Student: The target is a DUF2750 domain-containing protein from Pseudoalteromonas.

Target sequence: MSEHLERINDFVNQLKHSQQAFVLSSESGLLIAQSEFNDERDALLIWSSSEMAQQQCKGEWQHFNVIEINFDDVVDLLPHLREDELLIGLDLSDEQIAIELEADSLLEALSND

Starting antibody Fv, numbered sequentially along each chain: VH: QVQLQESGPGLVKPSETLSLTCTVSGFGINLFLDHWVRQAPGKGLEWLGVINPDGSTNYNTPFTSRLTISVDTSKNQFSLKLSSVTAADTAVYYCARGLTPLIPHWGQGTLVTVSS VL: EIVLTQSPDFQSVTPKEKVTITCRASQSVGNSLHWYQQKPDQSPKLLIKHATTLLSGIPSRFSGSGSGTDFTLTINSLEAEDAATYYCQQTNNFPLTFGQGTKLEIK

Co-folded model of the target and the binder:
Amino acid sequence: MSEHLERINDFVNQLKHSQQAFVLSSESGLLIAQSEFNDERDALLIWSSSEMAQQQCKGEWQHFNVIEINFDDVVDLLPHLREDELLIGLDLSDEQIAIELEADSLLEALSND
Amino acid sequence: QVQLQESGPGLVKPSETLSLTCTVSGFGINLFLDHWVRQAPGKGLEWLGVINPDGSTNYNTPFTSRLTISVDTSKNQFSLKLSSVTAADTAVYYCARGLTPLIPHWGQGTLVTVSS
Amino acid sequence: EIVLTQSPDFQSVTPKEKVTITCRASQSVGNSLHWYQQKPDQSPKLLIKHATTLLSGIPSRFSGSGSGTDFTLTINSLEAEDAATYYCQQTNNFPLTFGQGTKLEIK
């Protein structure tokens, strides 16, 4: 199994278990960053833990706040990302770039047992 | 599909408060920027303000003393109140939504006429 | 407050010709400049985000260029359905502001 798929599965399993995910928000909306792999696409950044998200509130992102959302909120958000042609980027850290995937791919993964 | 629909009185008397509601399909936790924009007949678009995910607001300068934007998540709604209206406030009012300050999703607009 | 000035205010255009609309910002907005189309009695429709990025479903005859203070919307080979009013909008600073609009009509 590729590291890419393993990280997606880890995020999905963590979200299903904890029923929590985390996004960064400011007065200018949710944190959306340019894709590392397609400079014509952007990705909404999301985290499986509050600690990981909080570690990114520095430098140019120091004014962002961590917002906790539940499993149902993630499911409801994904169609909006599809409509806005936004990717979703999972678990960005200082050591690893975010895992990027289409919103519908994550929605499908969350629907599987 | 994100869908927005404005509702409220189409006629408001001068000096009273214009009150509109936007109902949003699929409204969940407040993660979105929710805007009001208006357009006087034959005129351009005028951004009125926004309520941000953290509950804070940004209002256009001419409206800071008269405008209130609020959210009611239990009803999947956000609203506009504009106090002390005059004939100059006659316009089509749009609610709008995005994940960032740019606005891909617009309601159909509702005409509000301020007349005695 | 960032003022956006569009030019021209109005243009009557022959089908199949190239149309250029400009938007000048009173101070730099980076690439946080977006273009909307509004047809009569309709809501605005986002065409181009971040100065140059065409939204899905928008015909390729539309394009955007510029950064900083000077921006251009171009329609290559105008079609009758493109008769509308076009607005630029900046999202670099609150308050968010729109240009005054450019109305295109077909000759």

All structures and outcomes here are computed predictions, not measurements.

Heavy Leu31, in CDR-H1, rests against target Leu30, Ile69 and Leu77. What does L31W do to affinity?

Tutor: It is predicted to lower it, so the start remains our reference. Tryptophan keeps target Leu30 and Leu77 but loses Ile69, suggesting that the bigger ring fits this hydrophobic patch less well in this design.

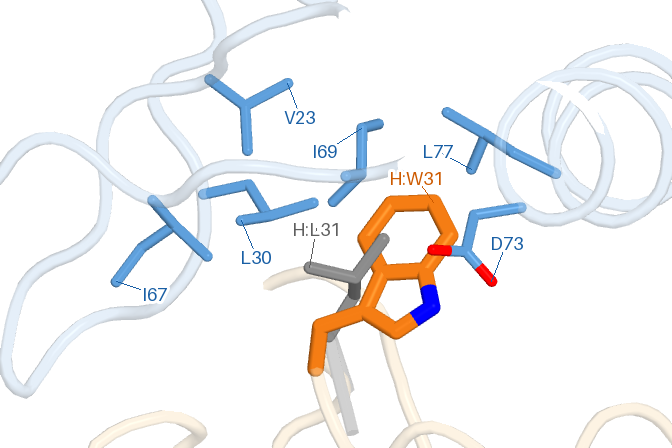
Heavy L31W, with the old side chain gray, the new one orange, and target residues including Leu30, Ile69 and Leu77 blue. These views use one predicted model apiece and draw its polar contacts as dashes; the text counts only contacts that most of the models share.

Student: Light Ser56, in CDR-L2, lies against target Glu85, hydrogen-bonding through both backbone and side chain. Does S56G bring about stronger binding?

Tutor: No, predicted binding about matches the reference, which stays. Only the backbone bond survives, so the hydroxyl seems dispensable.

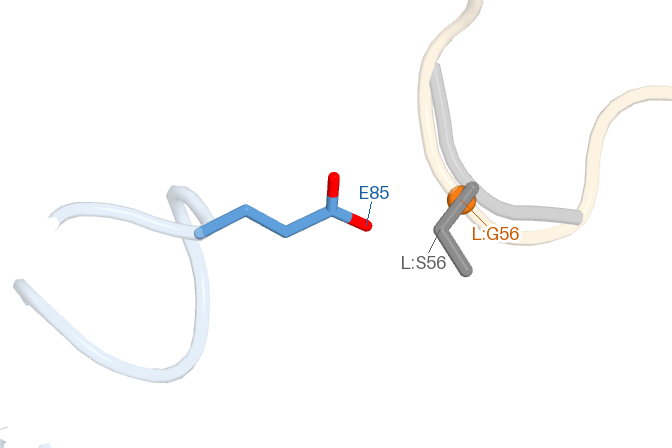
Light S56G beside target Glu85.

Student: Heavy Pro104, in CDR-H3, grazes target Asp84, while light Thr91, in CDR-L3, has no lasting target contact. Is the design with heavy P104Q and light T91V predicted to bind better?

Tutor: No, it is predicted comparable, and neither replacement is kept. Glutamine leans on Asp84 and valine stays out of contact, apparently for little net gain.

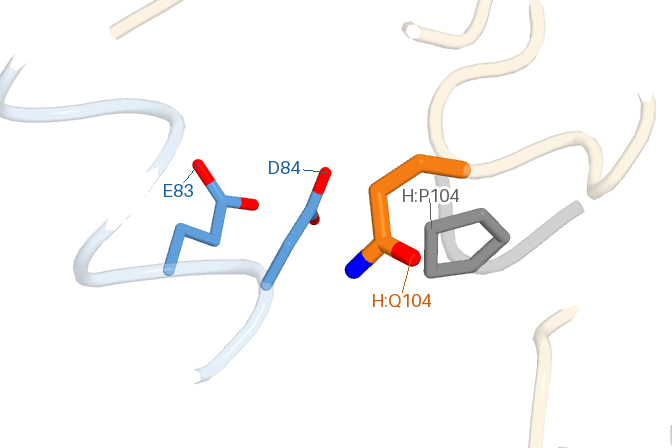
Heavy P104Q with target Glu83 and Asp84.

Student: Heavy Pro53, in CDR-H2, just brushes target Ser25. What's P53L likely to do to binding?

Tutor: Likely enhance it, and this design becomes the reference. Leucine also only brushes Ser25, so that contact doesn't explain the predicted gain. Removing proline's backbone constraint may let the loop settle differently.

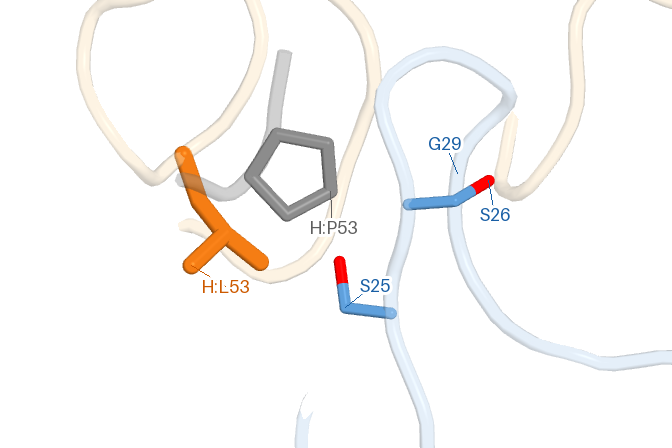
Heavy P53L near target Ser25, Ser26 and Gly29.

Student: Heavy Pro104 still skims target Asp84. Tell me what P104R does to affinity.

Tutor: It leaves predicted affinity essentially unchanged, so proline stays. Arginine forms a salt bridge with Asp84 and a hydrogen bond to target Glu83's backbone, and light Ser56 gains a bond to target Glu85. But heavy Gln1 and His105 lose their bonds to Glu83 and Asp84, respectively, so gains and losses may cancel.

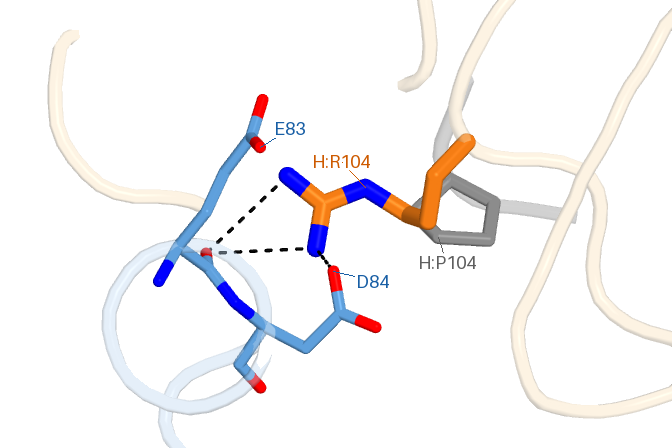
Heavy P104R with target Glu83 and Asp84.

Student: Heavy Leu33, in CDR-H1, covers target Ser28 and Gly29. Heavy Asn52, in CDR-H2, hydrogen-bonds to the backbone of target Ser26 and Glu27. If the reference acquires L33E and N52H, which way would binding move?

Tutor: Sharply downward, by prediction, and both are dropped. No reliable bound arrangement emerges. Glutamate may be repelled by this acidic target, and histidine may spoil the backbone bonds, but their effects can't be separated here.

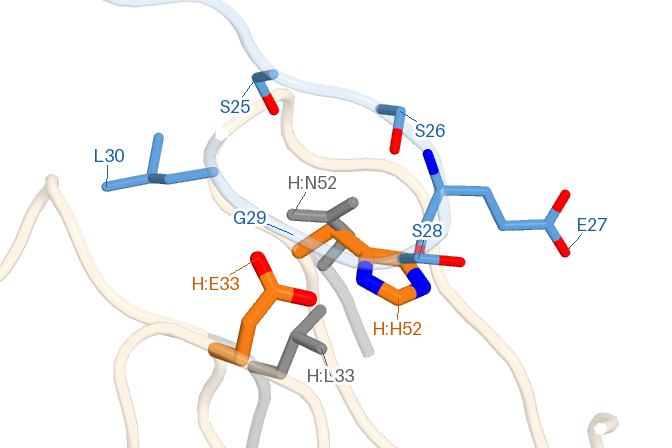
Heavy L33E and N52H beside the target stretch from Ser25 to Leu30.

Student: Heavy His105, in CDR-H3, hydrogen-bonds to target Asp84. What does H105N do to affinity?

Tutor: It lowers the computed affinity, so histidine stays. Asparagine hardly reaches Asp84, perhaps being too short to hold the bond. Heavy Phe27 also loses contact with target His80, and heavy Leu33 with target Ser28.

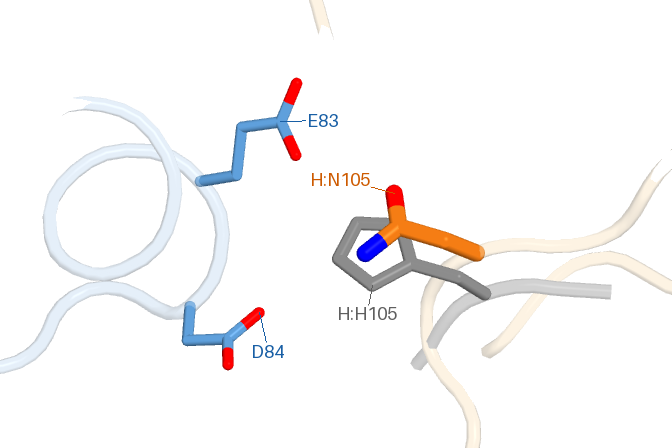
Heavy H105N with target Glu83 and Asp84.

Student: Light Thr53, in CDR-L2, has marginal contact with target Glu40. Does T53V strengthen binding?

Tutor: No, modelled binding is about level, and the reference stands. Valine sits more fully against Glu40, but a nonpolar group probably gains little beside a charged one.

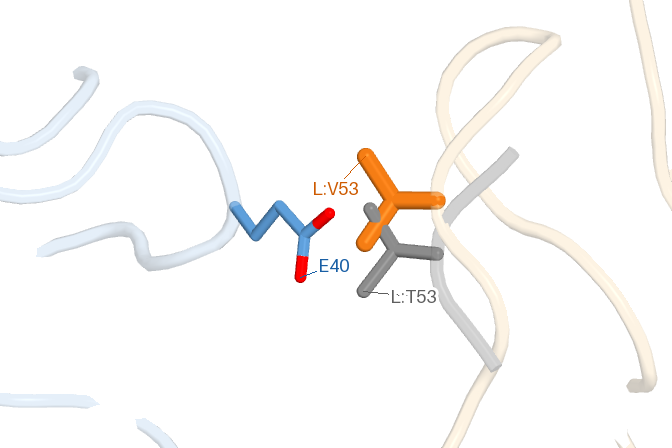
Light T53V beside target Glu40.

Student: Heavy Pro104 grazes target Asp84, and light His50, in CDR-L2, grazes target Asp42. Is the design with heavy P104T and light H50A predicted to be the better binder?

Tutor: No, it is predicted worse and set aside. Threonine meets Asp84, while alanine makes no stable contact. Heavy Leu99 gains target Leu77, heavy His105 switches its bond from Asp84 to target Glu83, and heavy Gln1 loses its bond to Glu83. Either that reshuffling or the missing light histidine could be responsible.

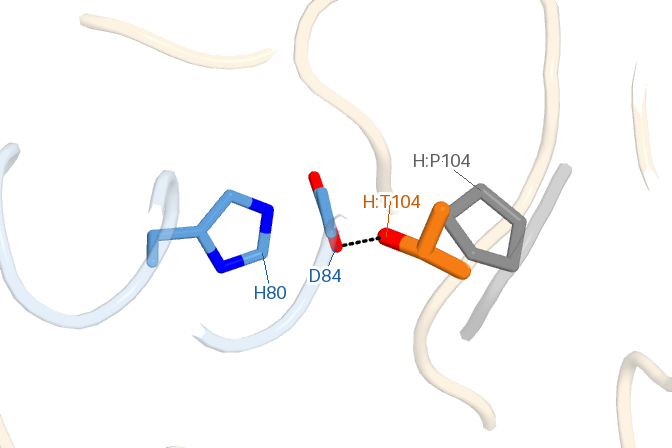
Heavy P104T with target His80 and Asp84.

Student: Heavy Leu99, in CDR-H3, shares a backbone-to-backbone hydrogen bond with target Leu30. What's L99N likely to do?

Tutor: Greatly diminish predicted binding, so leucine stays. The complex can't be placed with confidence. Asparagine could make the same backbone bond, which points to the side chain: a polar amide probably suits nearby target Leu30, Ile32 and Leu77 poorly.

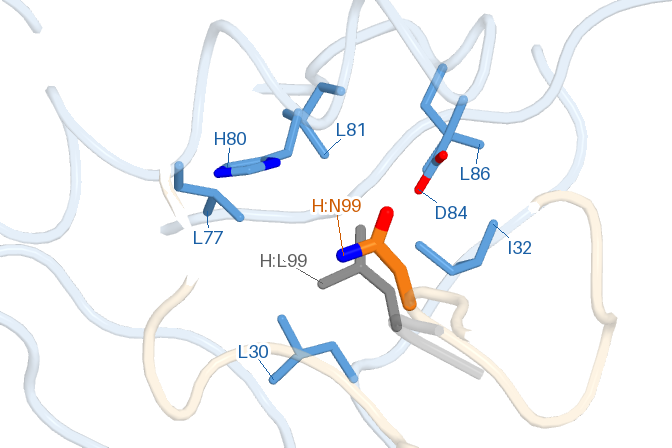
Heavy L99N among target Leu30, Ile32, Leu77, Leu81 and Leu86.

Student: Heavy Leu33 lies over target Ser28 and Gly29. Tell me what L33N does to affinity.

Tutor: It lowers expected affinity steeply and isn't kept. There is no dependable structure to read contacts from. Both designs with a polar residue here fare badly, suggesting that this target loop prefers a nonpolar cover.

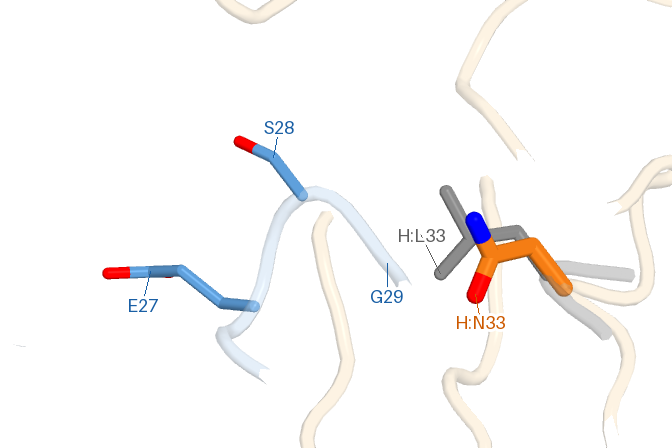
Heavy L33N beside target Glu27, Ser28 and Gly29.

Student: Heavy Pro104 and light Leu55, in CDR-L2, only brush target Asp84 and Glu85, respectively. If the reference acquires heavy P104Y and light L55Y, where would binding move?

Tutor: Downward, the prediction says, so neither carries forward. Each tyrosine presses against its acidic neighbour, and the heavy one bonds to Asp84's backbone. Light Lys49 gains a salt bridge to Glu85, and heavy Leu99 reaches target Leu77. These added contacts don't explain the decline.

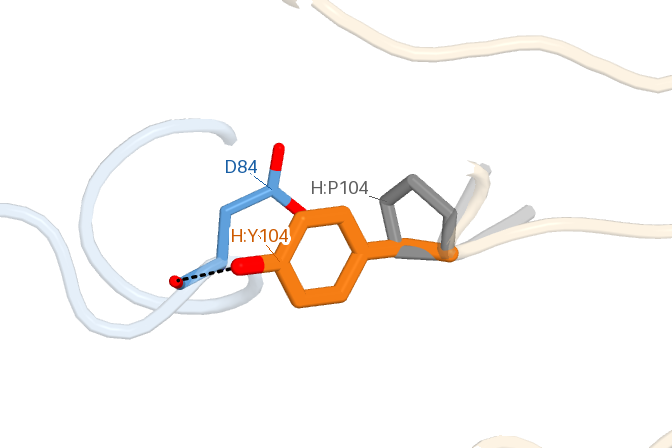
Heavy P104Y beside target Asp84.

Student: In the reference, which carries heavy P53L, heavy Leu31 touches target Ile69 and Leu77. What does L31W do to affinity here?

Tutor: It raises predicted affinity, giving a new reference. Tryptophan keeps both contacts, adds target Asp73 and hydrogen-bonds to target Asp76. Heavy His105 gains contact with target Glu83, although heavy Gln1 loses its bond there, and heavy Val2 and Phe27 leave target His80. Only P53L distinguishes this from the earlier L31W design, so it plausibly changes how the ring can sit.

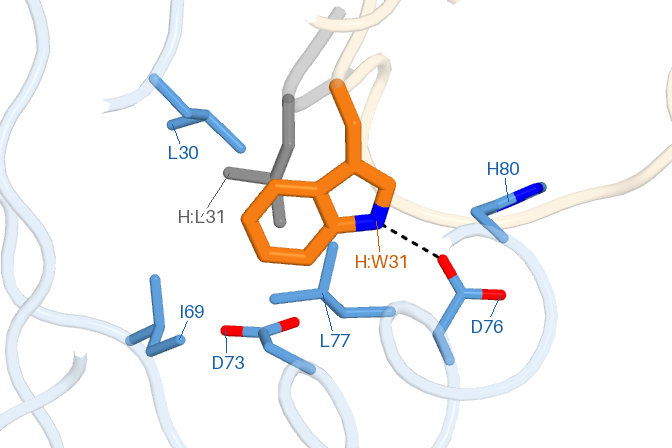
Heavy L31W with target Ile69, Asp73, Asp76 and Leu77.

Student: Heavy Trp31 now contacts target Ile69, Asp73 and Leu77 and bonds to Asp76. Does W31F bring about stronger binding?

Tutor: No, modelled binding weakens greatly, and tryptophan stays. Phenylalanine keeps the packing partners, and heavy Phe27 regains target His80, but the Asp76 bond disappears. Tryptophan's ring NH, and perhaps its size, seem important in this setting.

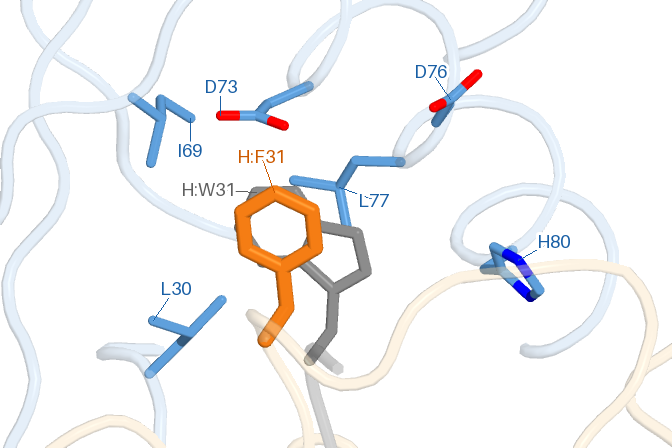
Heavy W31F with target Ile69, Asp73, Asp76 and Leu77.

Student: In CDR-H3, heavy Pro101 rests on target Ser28, and heavy Pro104 skims target Asp84. Is the design with P101N and P104R predicted to bind better?

Tutor: Yes, it is predicted better, and both are kept. Asparagine hydrogen-bonds to Ser28 through backbone and side chain, while arginine lies against Asp84 and bonds to its backbone. P104R alone makes little difference in the earlier design, hinting that asparagine matters, but that design lacks heavy Trp31, so neither replacement can take sole credit.

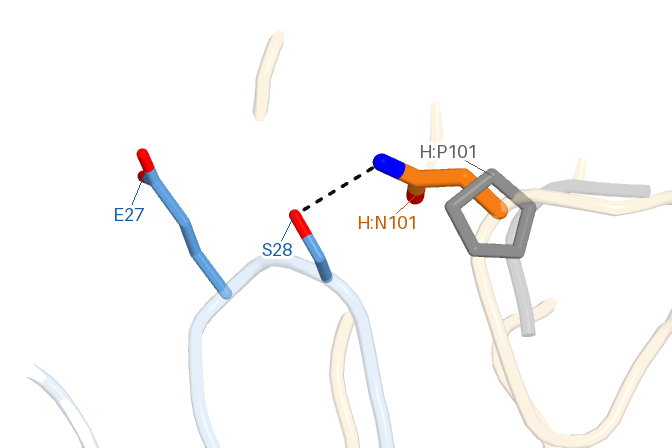
Heavy P101N beside target Glu27 and Ser28.

Student: Which design is best overall?

Tutor: The one combining heavy L31W, P53L, P101N and P104R. It is predicted to bind far better than the start, with a confidently modelled interface.

Its sequence: VH: QVQLQESGPGLVKPSETLSLTCTVSGFGINWFLDHWVRQAPGKGLEWLGVINLDGSTNYNTPFTSRLTISVDTSKNQFSLKLSSVTAADTAVYYCARGLTNLIRHWGQGTLVTVSS VL: EIVLTQSPDFQSVTPKEKVTITCRASQSVGNSLHWYQQKPDQSPKLLIKHATTLLSGIPSRFSGSGSGTDFTLTINSLEAEDAATYYCQQTNNFPLTFGQGTKLEIK

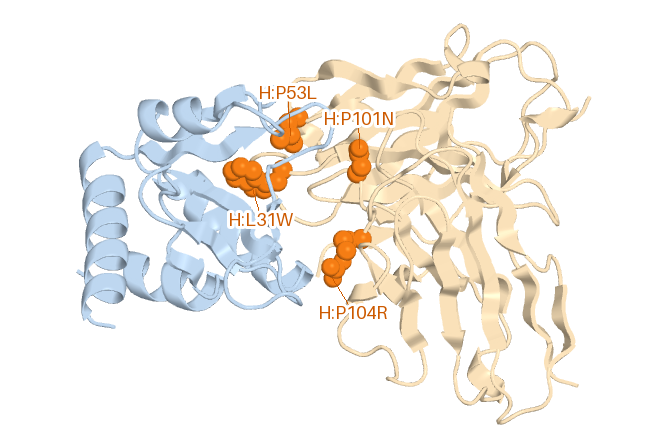
The whole final complex, with the target pale blue, the binder pale orange and side chains that differ from the start as orange spheres.

Student: What does this target want from a binder?

Tutor: The predictions favor nonpolar packing bordered by well-placed hydrogen bonds. At heavy 31, they favor tryptophan against target Ile69 and Leu77 and bonded to Asp76, provided heavy Leu53 accompanies it. Along the target loop from Ser26 to Leu30, they favor leucines at heavy 33 and 99, with heavy Asn52 and Asn101 supplying hydrogen bonds, the latter assessed only together with heavy Arg104. Heavy His105 is worth keeping for its bond to target Asp84.

They argue against polar replacements for heavy Leu33 or Leu99, phenylalanine at heavy 31 and asparagine at heavy 105. Light 53 and 56 tolerate the small changes tried. Extra contacts with the target's acidic residues, even salt bridges, don't by themselves ensure better predicted binding.